# Designing a minibinder against a Desulfovibrio phage protein

The target is a phage virion morphogenesis protein from an unclassified Desulfovibrio.

Target sequence: MQVGLEVDSAEVKVILDSLNRVADVANSRELLDTVGAVIESSTRRRIQIEKQTPEGKPWKPWSANYAKTRHSGHSLLSGHGDLLDTIFHDVDGDAAVIGSPLVYAAIHQFGGEAGRGLKVTIPARAYLGISKQDELDVGDAIIAQLEEAL

Starting binder: QPGYTPKKIGDNTYQLTMKDDDGNTITMKVRKNKDGTFSVLLVTIKDDDDPDDVDDFRFKNAKISRREYNRLLQ

Predicted starting complex, target first:
């Protein structure tokens, strides 16, 4: 299961409009890849340093409760370093996608129950989303790229 | 890695199944919502060589878009 944040050209326009920036945004793979790279970098920083949701709410600290999991060769992600290693971005059609291909990463995004018999409770530690700073950074990167192409 | 194979198992409910490269069978139960998104109800990872080695995931509020759903089938 792949869990991802999707950002298409319409959402890019909404971001630019919210920052009072007007630009002719073409739906291009290069532009979407730039958006994906900005958000991937922000997502990695959120996991590694900030340890907060995109809205700024601190995560519950990691714990060893999943250590009771006995799934051979496959364990729940044990900390921010494991989660960090799963993060990537891609361009899929007309959207940038930022996220992780692992179901174990998805349970941390949403929270829920996991393990045999659903005995382990996993709190939500949302890492995917667009922060206010991300909007600024995406806007700056898009404008810089468009100016460079001139 | 091969995509998931969908099977309708009820009104607006689908079971998606795939086998990964590590010998596991991954099953997802999803419900199609009125807005065209899909709610992910349960994911099960079963070791094909050990019927007692089953790992379940139940998400609090996991929704995926039609685009994400289609990618699972690719």
């Amino acid at each position: 299961m792949q869990v991802g944040l999707e950002v298409d050209s319409a959402e890019v326009k909404v971001i630019l409009d919210s920052l009072n920036r007007v630009a002719d945004v073409a739906n291009s793979r290069e532009l979407l890849d730039t958006v994906g790279a900005v958000i991937e970098s922000s997502t990695r920083r959120r996991i590694q340093i900030e340890k907060q949701t995109p809205e700024g709410k601190p995560w519950k600290p990691w714990s060893a409760n999943y250590a009771k999991t006995r799934h051979s060769g496959h364990s729940l992600l044990s900390g921010h370093g494991d989660l960090l290693d799963t993060i990537f971005h891609d361009v899929d059609g007309d959207a940038a996608v930022i996220g992780s291909p692992l179901v174990y990463a998805a349970i941390h995004q949403f929270g829920g129950e996991a393990g045999r018999g659903l005995k382990v409770t996993i709190p939500a530690r949302a890492y995917l989303g667009i922060s206010k700073q991300d909007e600024l950074d995406v806007g700056d990167a898009i404008i810089a790229q468009l100016e460079e192409a001139l | 890695q091969p995509g998931y194979t969908p099977k309708k198992i009820g009104d607006n409910t689908y079971q998606l199944t795939m086998k990964d490269d590590d010998g596991n069978t991954i099953t997802m139960k999803v419900r199609k919502n009125k807005d065209g998104t899909f709610s992910v109800l349960l994911v099960t990872i079963k070791d094909d060589d050990d019927p007692d080695d089953v790992d379940d995931f139940r998400f609090k509020n996991a929704k995926i878009s039609r685009r994400e759903y289609n990618r699972l089938l690719q």

Every structure described here, like every reported effect on binding, comes from computation rather than experiment.

## Round 1

The starting binder is the first template. Its F57 rests against target L76, V103, Y104, I107 and A114, and its F59 against target M1, A106, I107 and F110. Binder D52 and S65 hydrogen-bond to target R116 and E6, respectively. What follows from D52N, F57R, F59L and S65A together?

The variant ranks far lower, with no reliable binding pose. Placing a charged arginine among largely nonpolar residues is a plausible cause, though four simultaneous mutations cannot be separated. The template stays.

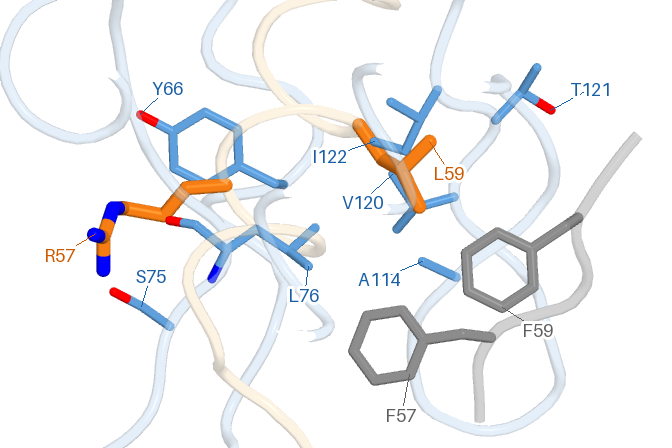
F57R and F59L, with the variant laid onto the earlier pose near target Y66, L76 and A114; old side chains are gray, new ones orange and target residues blue. Only one of the repeated predictions is pictured each time, with dashes for its possible hydrogen bonds; the description keeps to bonds found in a majority of the models.

## Round 2

Binder D55 lies against target H71. How does the uncharged, flexible side chain of D55M fare?

The ranking holds steady, so the template is kept. Methionine leans on target G115 instead, apparently trading one modest contact for another.

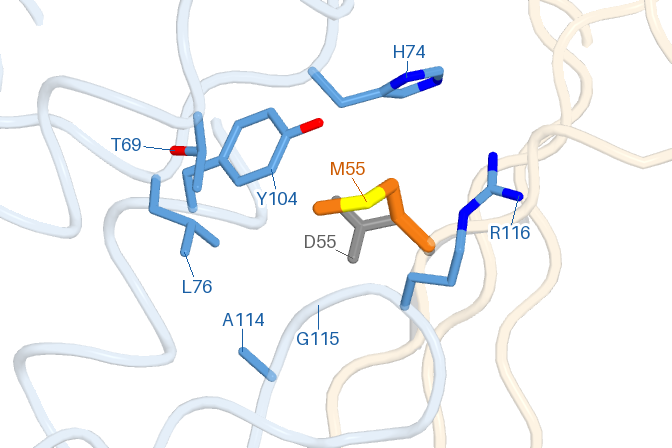
D55M near target T69, G115 and R116.

## Round 3

Binder E68 hydrogen-bonds to the backbone of target G4, but sits near the like charge of target E6. Does neutralizing it with E68Q matter?

There is no appreciable predicted change, and E68 stays. Glutamine keeps the hydrogen bond and settles against target E6, which suggests that the repulsion costs little.

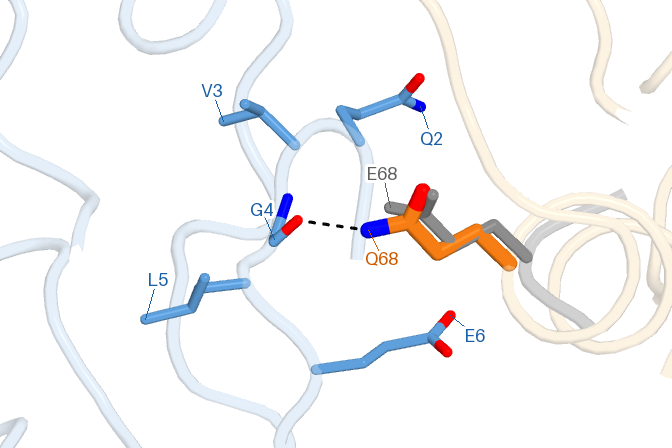
E68Q beside target G4 and E6.

## Round 4

Binder D52, in a loop, forms a backbone hydrogen bond with target R116. What does the aromatic ring of D52Y do?

The variant ranks level with the template and is set aside. Tyrosine only grazes target R116, while binder N24 gains a hydrogen bond to target H74. The original bond seems dispensable or easily offset.

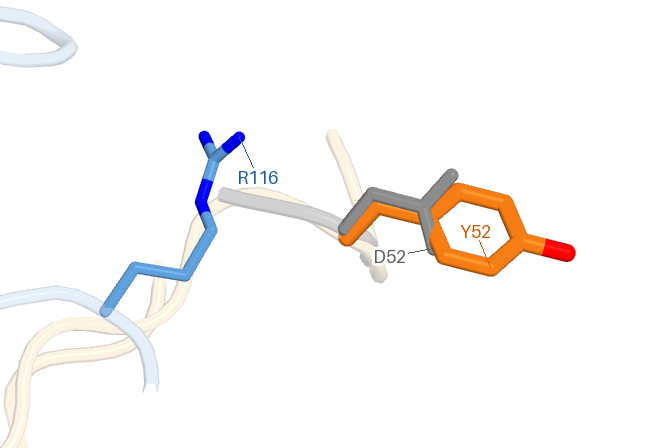
D52Y with target R116.

## Round 5

Binder R58 forms a salt bridge with target E113. Binder S65 hydrogen-bonds to target E6, R67 bridges to target E6 and D94, and R71 to target D92. What is the effect of R58K, S65T, R67K and R71A?

The result is a predicted loss. K58 keeps its backbone bond to target E113 but not the salt bridge, K67 bridges only to target E6, and T65 and A71 make no lasting contact. Thinning this polar network probably explains the drop, though no single mutation can be blamed.

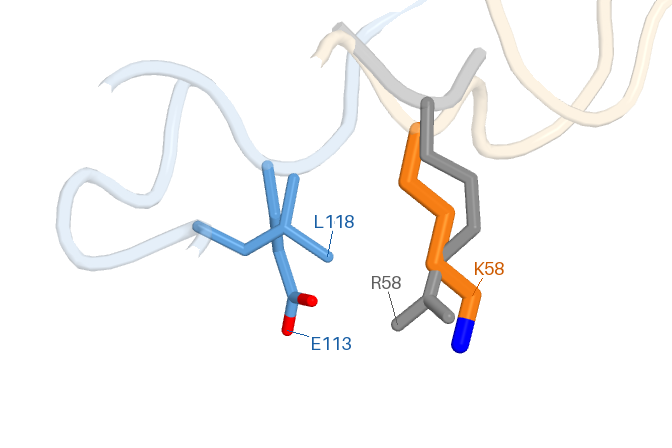
R58K with target E113 and L118.

## Round 6

Binder D53 only skims target H71 and S72. Does removing its charge with D53N make a difference?

The ranking hardly moves, and the template is unchanged. N53 comes to rest on target H71 as binder D55 loses that contact, so the two effects may cancel.

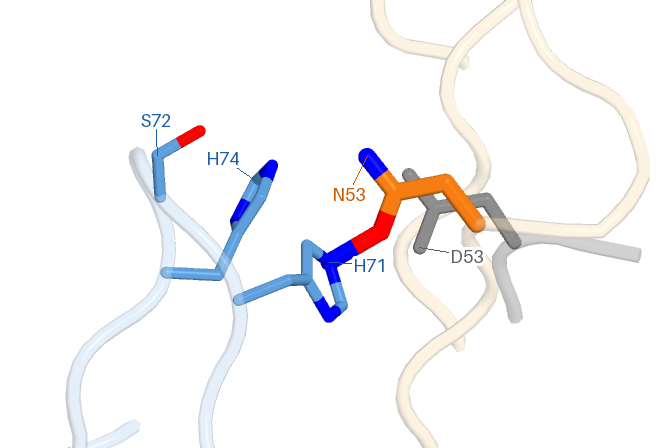
D53N near target H71, S72 and H74.

## Round 7

Binder D22 brushes target H74, D52 bonds to target R116, F59 occupies the nonpolar patch around target I107 and F110, and R71 pairs with target D92. How do D22E, D52G, F59V and R71A perform together?

They bring a large predicted loss, and no dependable pose emerges. Valine is probably too small to cover the surface that phenylalanine does, although the missing arginine or the more flexible glycine could contribute.

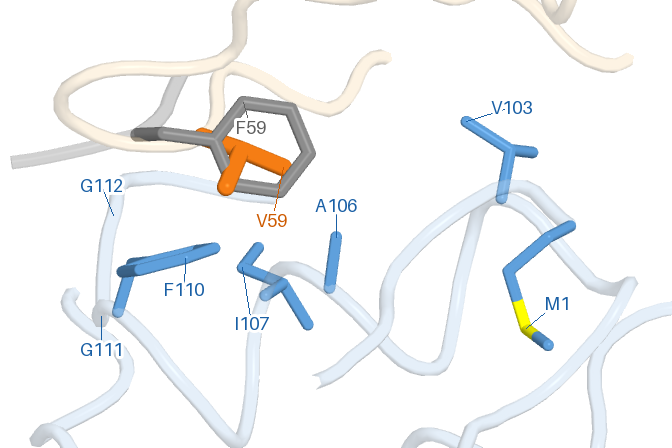
F59V facing target A106, I107 and F110.

## Round 8

Binder I45 lightly touches target H71, V103 and Y104, and N61 grazes target F110. Binder D56 pairs backbones with target G115, while R71 contacts target D92 and V97. What comes of I45A, D56N, N61V and R71K?

This combination ranks far lower and is discarded. N56 preserves the backbone pairing, V61 still grazes target F110, and K71 bridges to target E6 and D92. A45 only skims target Y104, and binder V40, D55 and S65 lose contacts. These modest shifts do not clearly explain so large a drop.

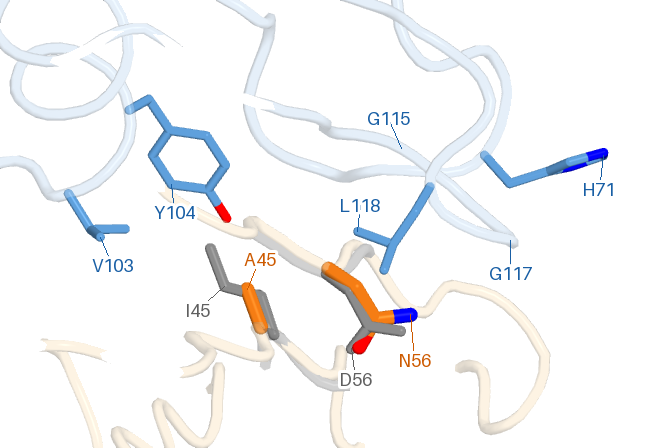
D56N and I45A with target H71, Y104, G115 and L118.

## Round 9

Binder V43 sits in a strand, against target V103. V43T keeps the branched shape but swaps a methyl group for a hydroxyl. How does it compare?

It ranks higher and becomes the template. Threonine still meets target V103, and the differences appear elsewhere. Binder Y4 now hydrogen-bonds to target Q2 instead of M1, binder M28 and V40 leave target M1, R67 presses against target D92, and R71 adds a salt bridge to target D90. The gain may come from a small resettling of the interface, since the hydroxyl shows no bond of its own to the target.

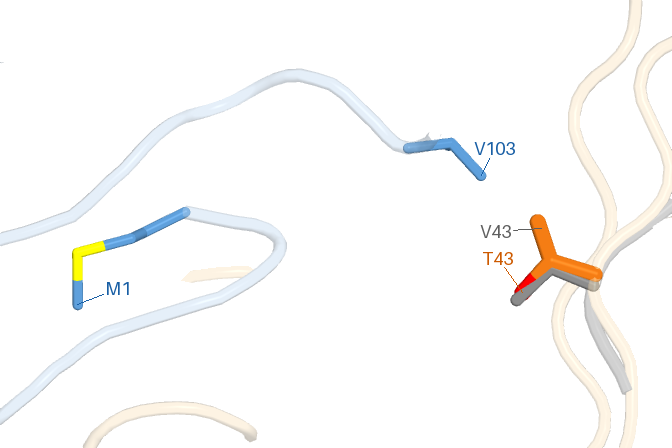
V43T with target M1 and V103.

## Round 10

Binder N61 makes only glancing contact with target F110. What happens when N61D adds a negative charge?

The prediction is essentially unchanged, and N61 is retained. Aspartate is just as peripheral, which probably leaves its charge little to act on.

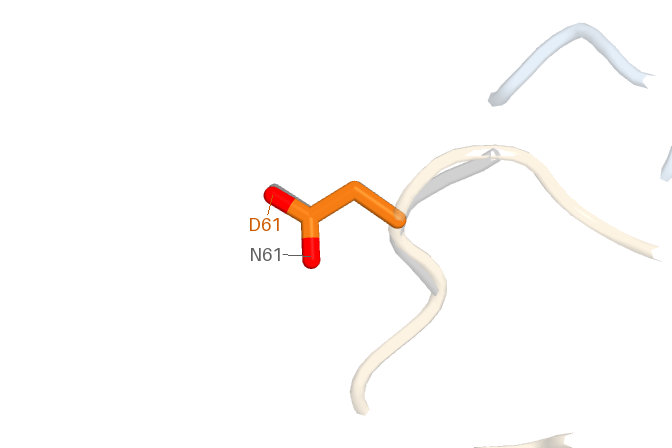
N61D, with no target residue close enough to be drawn.

## Round 11

In the current template, binder I45 lies against target V103 and Y104. Does moving the side chain's branch point with I45L matter?

The two designs rank alike, so isoleucine stays. Leucine keeps target Y104 and exchanges V103 for H74, suggesting that this site accepts more than one nonpolar shape.

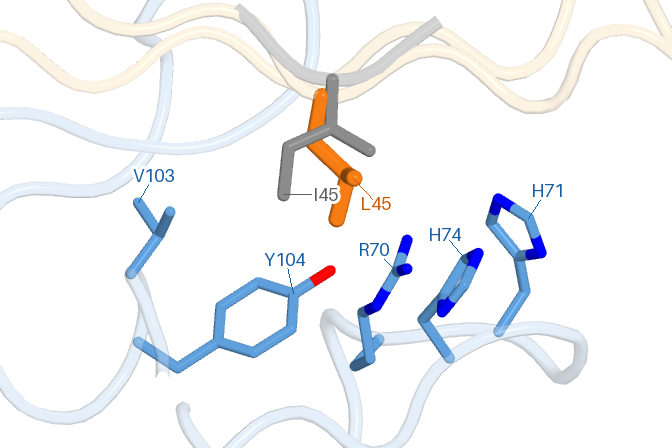
I45L among target H74, V103 and Y104.

## Round 12

Binder T43 contacts target V103. How does the longer, charged side chain of T43E fare?

It ranks lower, and threonine is kept. Glutamate leaves target V103 for M1, hydrogen-bonding to its backbone, and the contacts that binder Y4, R67 and R71 gained in round 9 disappear. A compact residue seems to suit this spot, and extra contact with target M1 does not appear to compensate.

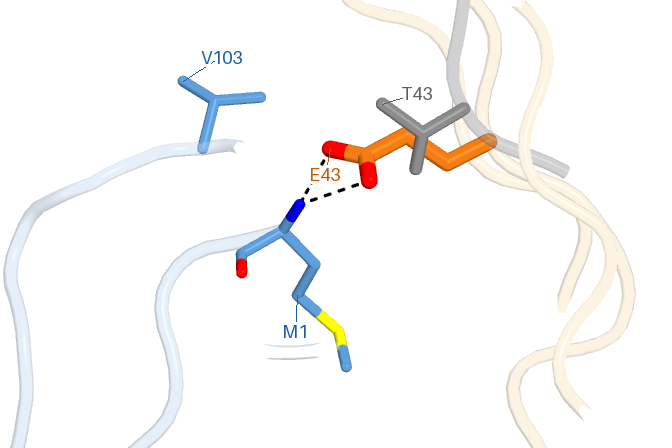
T43E with target M1 and V103.

## Round 13

Binder R67 forms salt bridges with target E6 and D94, hydrogen-bonds to the backbone of target D92 and lies against target A95. What does R67H do?

This single mutation gives a predicted loss and is dropped. Histidine manages only a hydrogen bond to target E6. Being shorter and mostly uncharged, it probably cannot span the acidic patch as arginine does, which also fits the reduced reach of lysine in round 5.

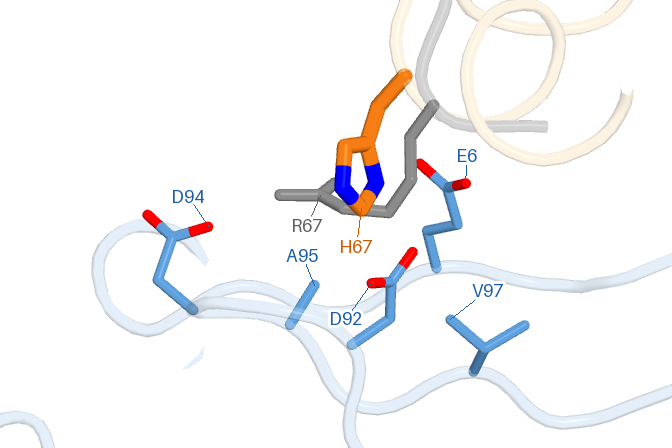
R67H near target E6, D92 and D94.

## Round 14

Binder I45 again starts against target V103 and Y104. What about the unbranched side chain of I45M?

Neither a gain nor a loss is predicted, and the template stands. Methionine keeps both contacts. Together with the leucine result, this suggests that similarly sized nonpolar residues are interchangeable here.

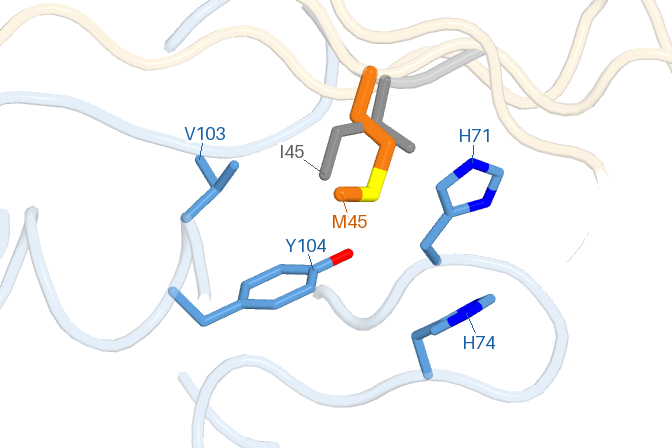
I45M beside target V103 and Y104.

## Round 15

Binder K60 shares a backbone hydrogen bond with target G111. What changes with K60T?

The variant ties with the template and is not adopted. Threonine preserves that bond and adds another from its side chain to the same glycine's backbone. The main chain seems to do the useful work at this position.

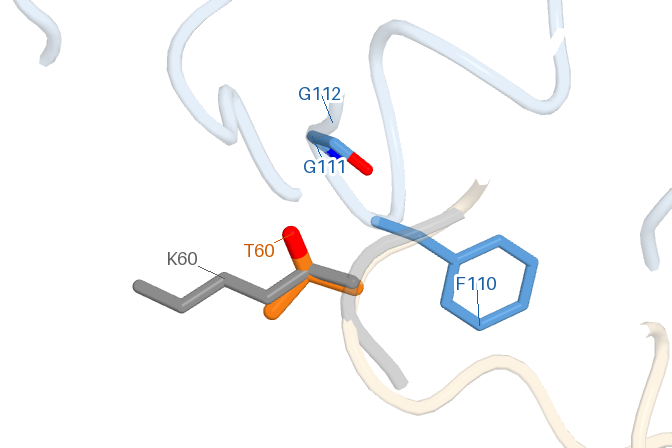
K60T alongside target F110, G111 and G112.

## Round 16

Binder K46 grazes target H71, and D55 now only skims the area around target T69, H71 and R116. Binder D56 pairs backbones with target G115 and touches L118, while E68 bonds to target G4 near the acidic E6. How do K46R, D55M, D56Y and E68T fare together?

The combination delivers a predicted gain, and all four mutations enter the template. M55 nestles against target T69, H71, G115 and R116. Y56 keeps the backbone bond and lies against target R116 and L118. Binder D53 gains a salt bridge to target R116 as D52 loses its bond there, while R46 and T68 make little or no contact.

Fuller packing around target R116 is a likely explanation, but no mutation can take sole credit. D55M by itself left the ranking unchanged on the earlier template.

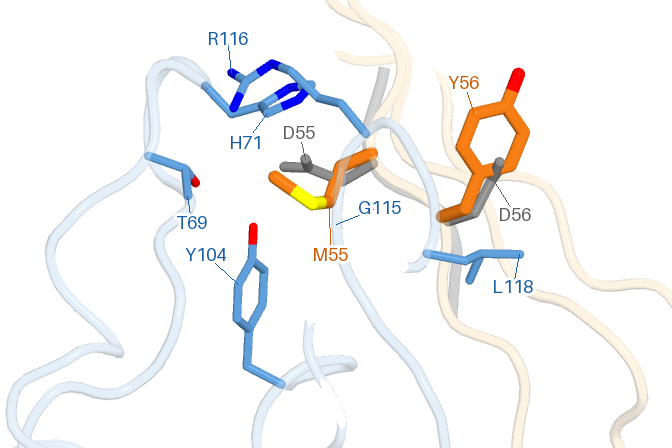
D55M and D56Y with target T69, H71, R116 and L118.

## Round 17

Binder I45 now touches target H71, H74 and V103, whereas D50 has no stable partner. Binder F57 sits against target V103, Y104, I107 and A114, and K60 bonds to target G111. What results from I45V, D50V, F57Q and K60Q?

The variant falls far below the template and cannot be placed reliably on the target. Replacing an aromatic ring with a polar amide in a nonpolar site is the leading suspect, though it is not tested alone.

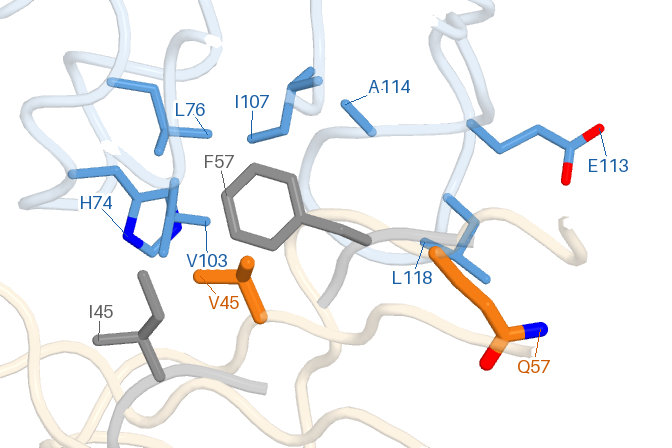
F57Q and I45V near target H74, V103, I107 and A114.

## Round 18

Binder T17 lies in a strand and has no persistent contact with the target. Does T17V have any effect?

The ranking is about the same, so T17 remains. Valine does not engage the target either. Binder I26 gains contact with target V103 while Y4, D20 and N24 lose hydrogen bonds, shifts that seem to matter little overall.

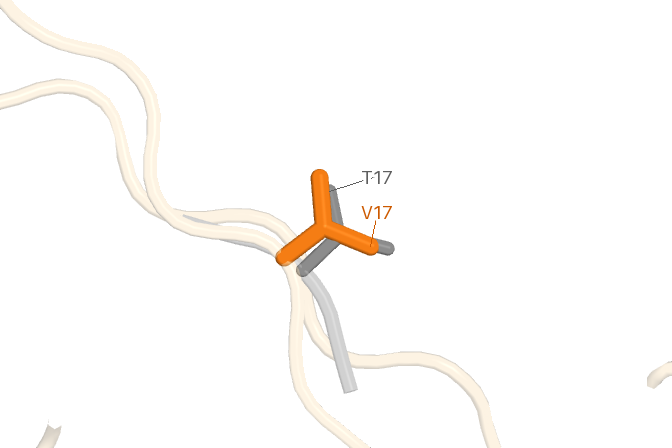
T17V, with no target residue near enough to be shown.

## Round 19

Binder V54 brushes target H71 and R116, F57 fills the site by target V103, Y104, I107 and A114, and K60 bonds to target G111. Binder R67 bridges to target E6, D92 and D94. What do V54Q, F57Q, K60V and R67N do?

A large predicted loss follows, and the template is kept. Q54 remains marginal and V60 retains the backbone bond. Q57 hydrogen-bonds to the backbone of target V103 and still touches Y104 and I107, but loses A114. N67 merely rests on target E6, with every salt bridge gone. Weakening both the nonpolar site and the acidic patch probably accounts for the drop, in unknown proportions.

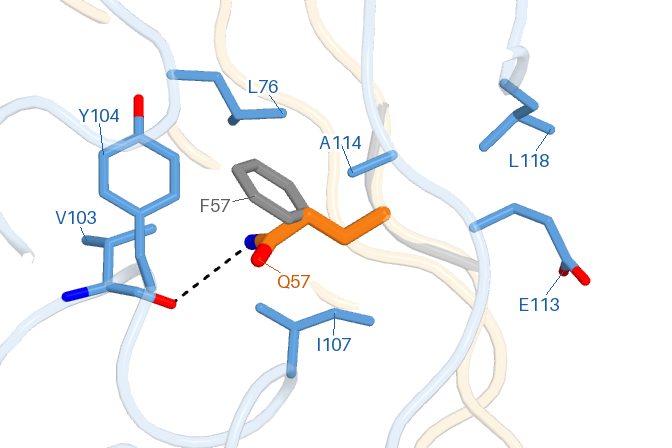
F57Q among target V103, Y104, I107 and A114.

## What the predictions favor

The best design is the template from round 16, which carries V43T, K46R, D55M, D56Y and E68T. It ranks higher than the starting binder, and its interface is predicted with confidence.

Final binder: QPGYTPKKIGDNTYQLTMKDDDGNTITMKVRKNKDGTFSVLLTTIRDDDDPDDVMYFRFKNAKISRRTYNRLLQ

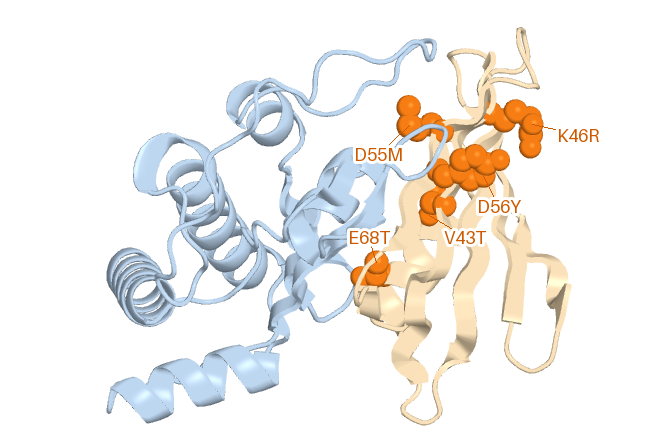
The whole final complex, with the target pale blue, the binder pale orange and the side chains that differ from the start as orange spheres.

The predictions favor phenylalanines at binder positions 57 and 59, covering the target helix from V103 to F110. Every variant replacing either ranks far lower, although always alongside other mutations. Around them, binder positions 56, 58 and 60 pair backbones with target G115, E113 and G111, and arginine at 58 adds a salt bridge.

The target's acidic E6, D90, D92 and D94 appear to call for long, positively charged side chains. The evidence is most direct for binder R67, while R71 is supported only by its contacts and by combined mutations.

Binder position 43 does best with a compact threonine against target V103, and position 45 accepts isoleucine, leucine or methionine. Methionine at 55 and tyrosine at 56 are favored as part of a group, packing around target R116. The single substitutions tried at binder positions 17, 52, 53, 60, 61 and 68 make little difference.

The changes to avoid, on these predictions, are polar or charged residues at binder position 57, smaller ones at 59, glutamate at 43 and shorter replacements for the arginine at 67.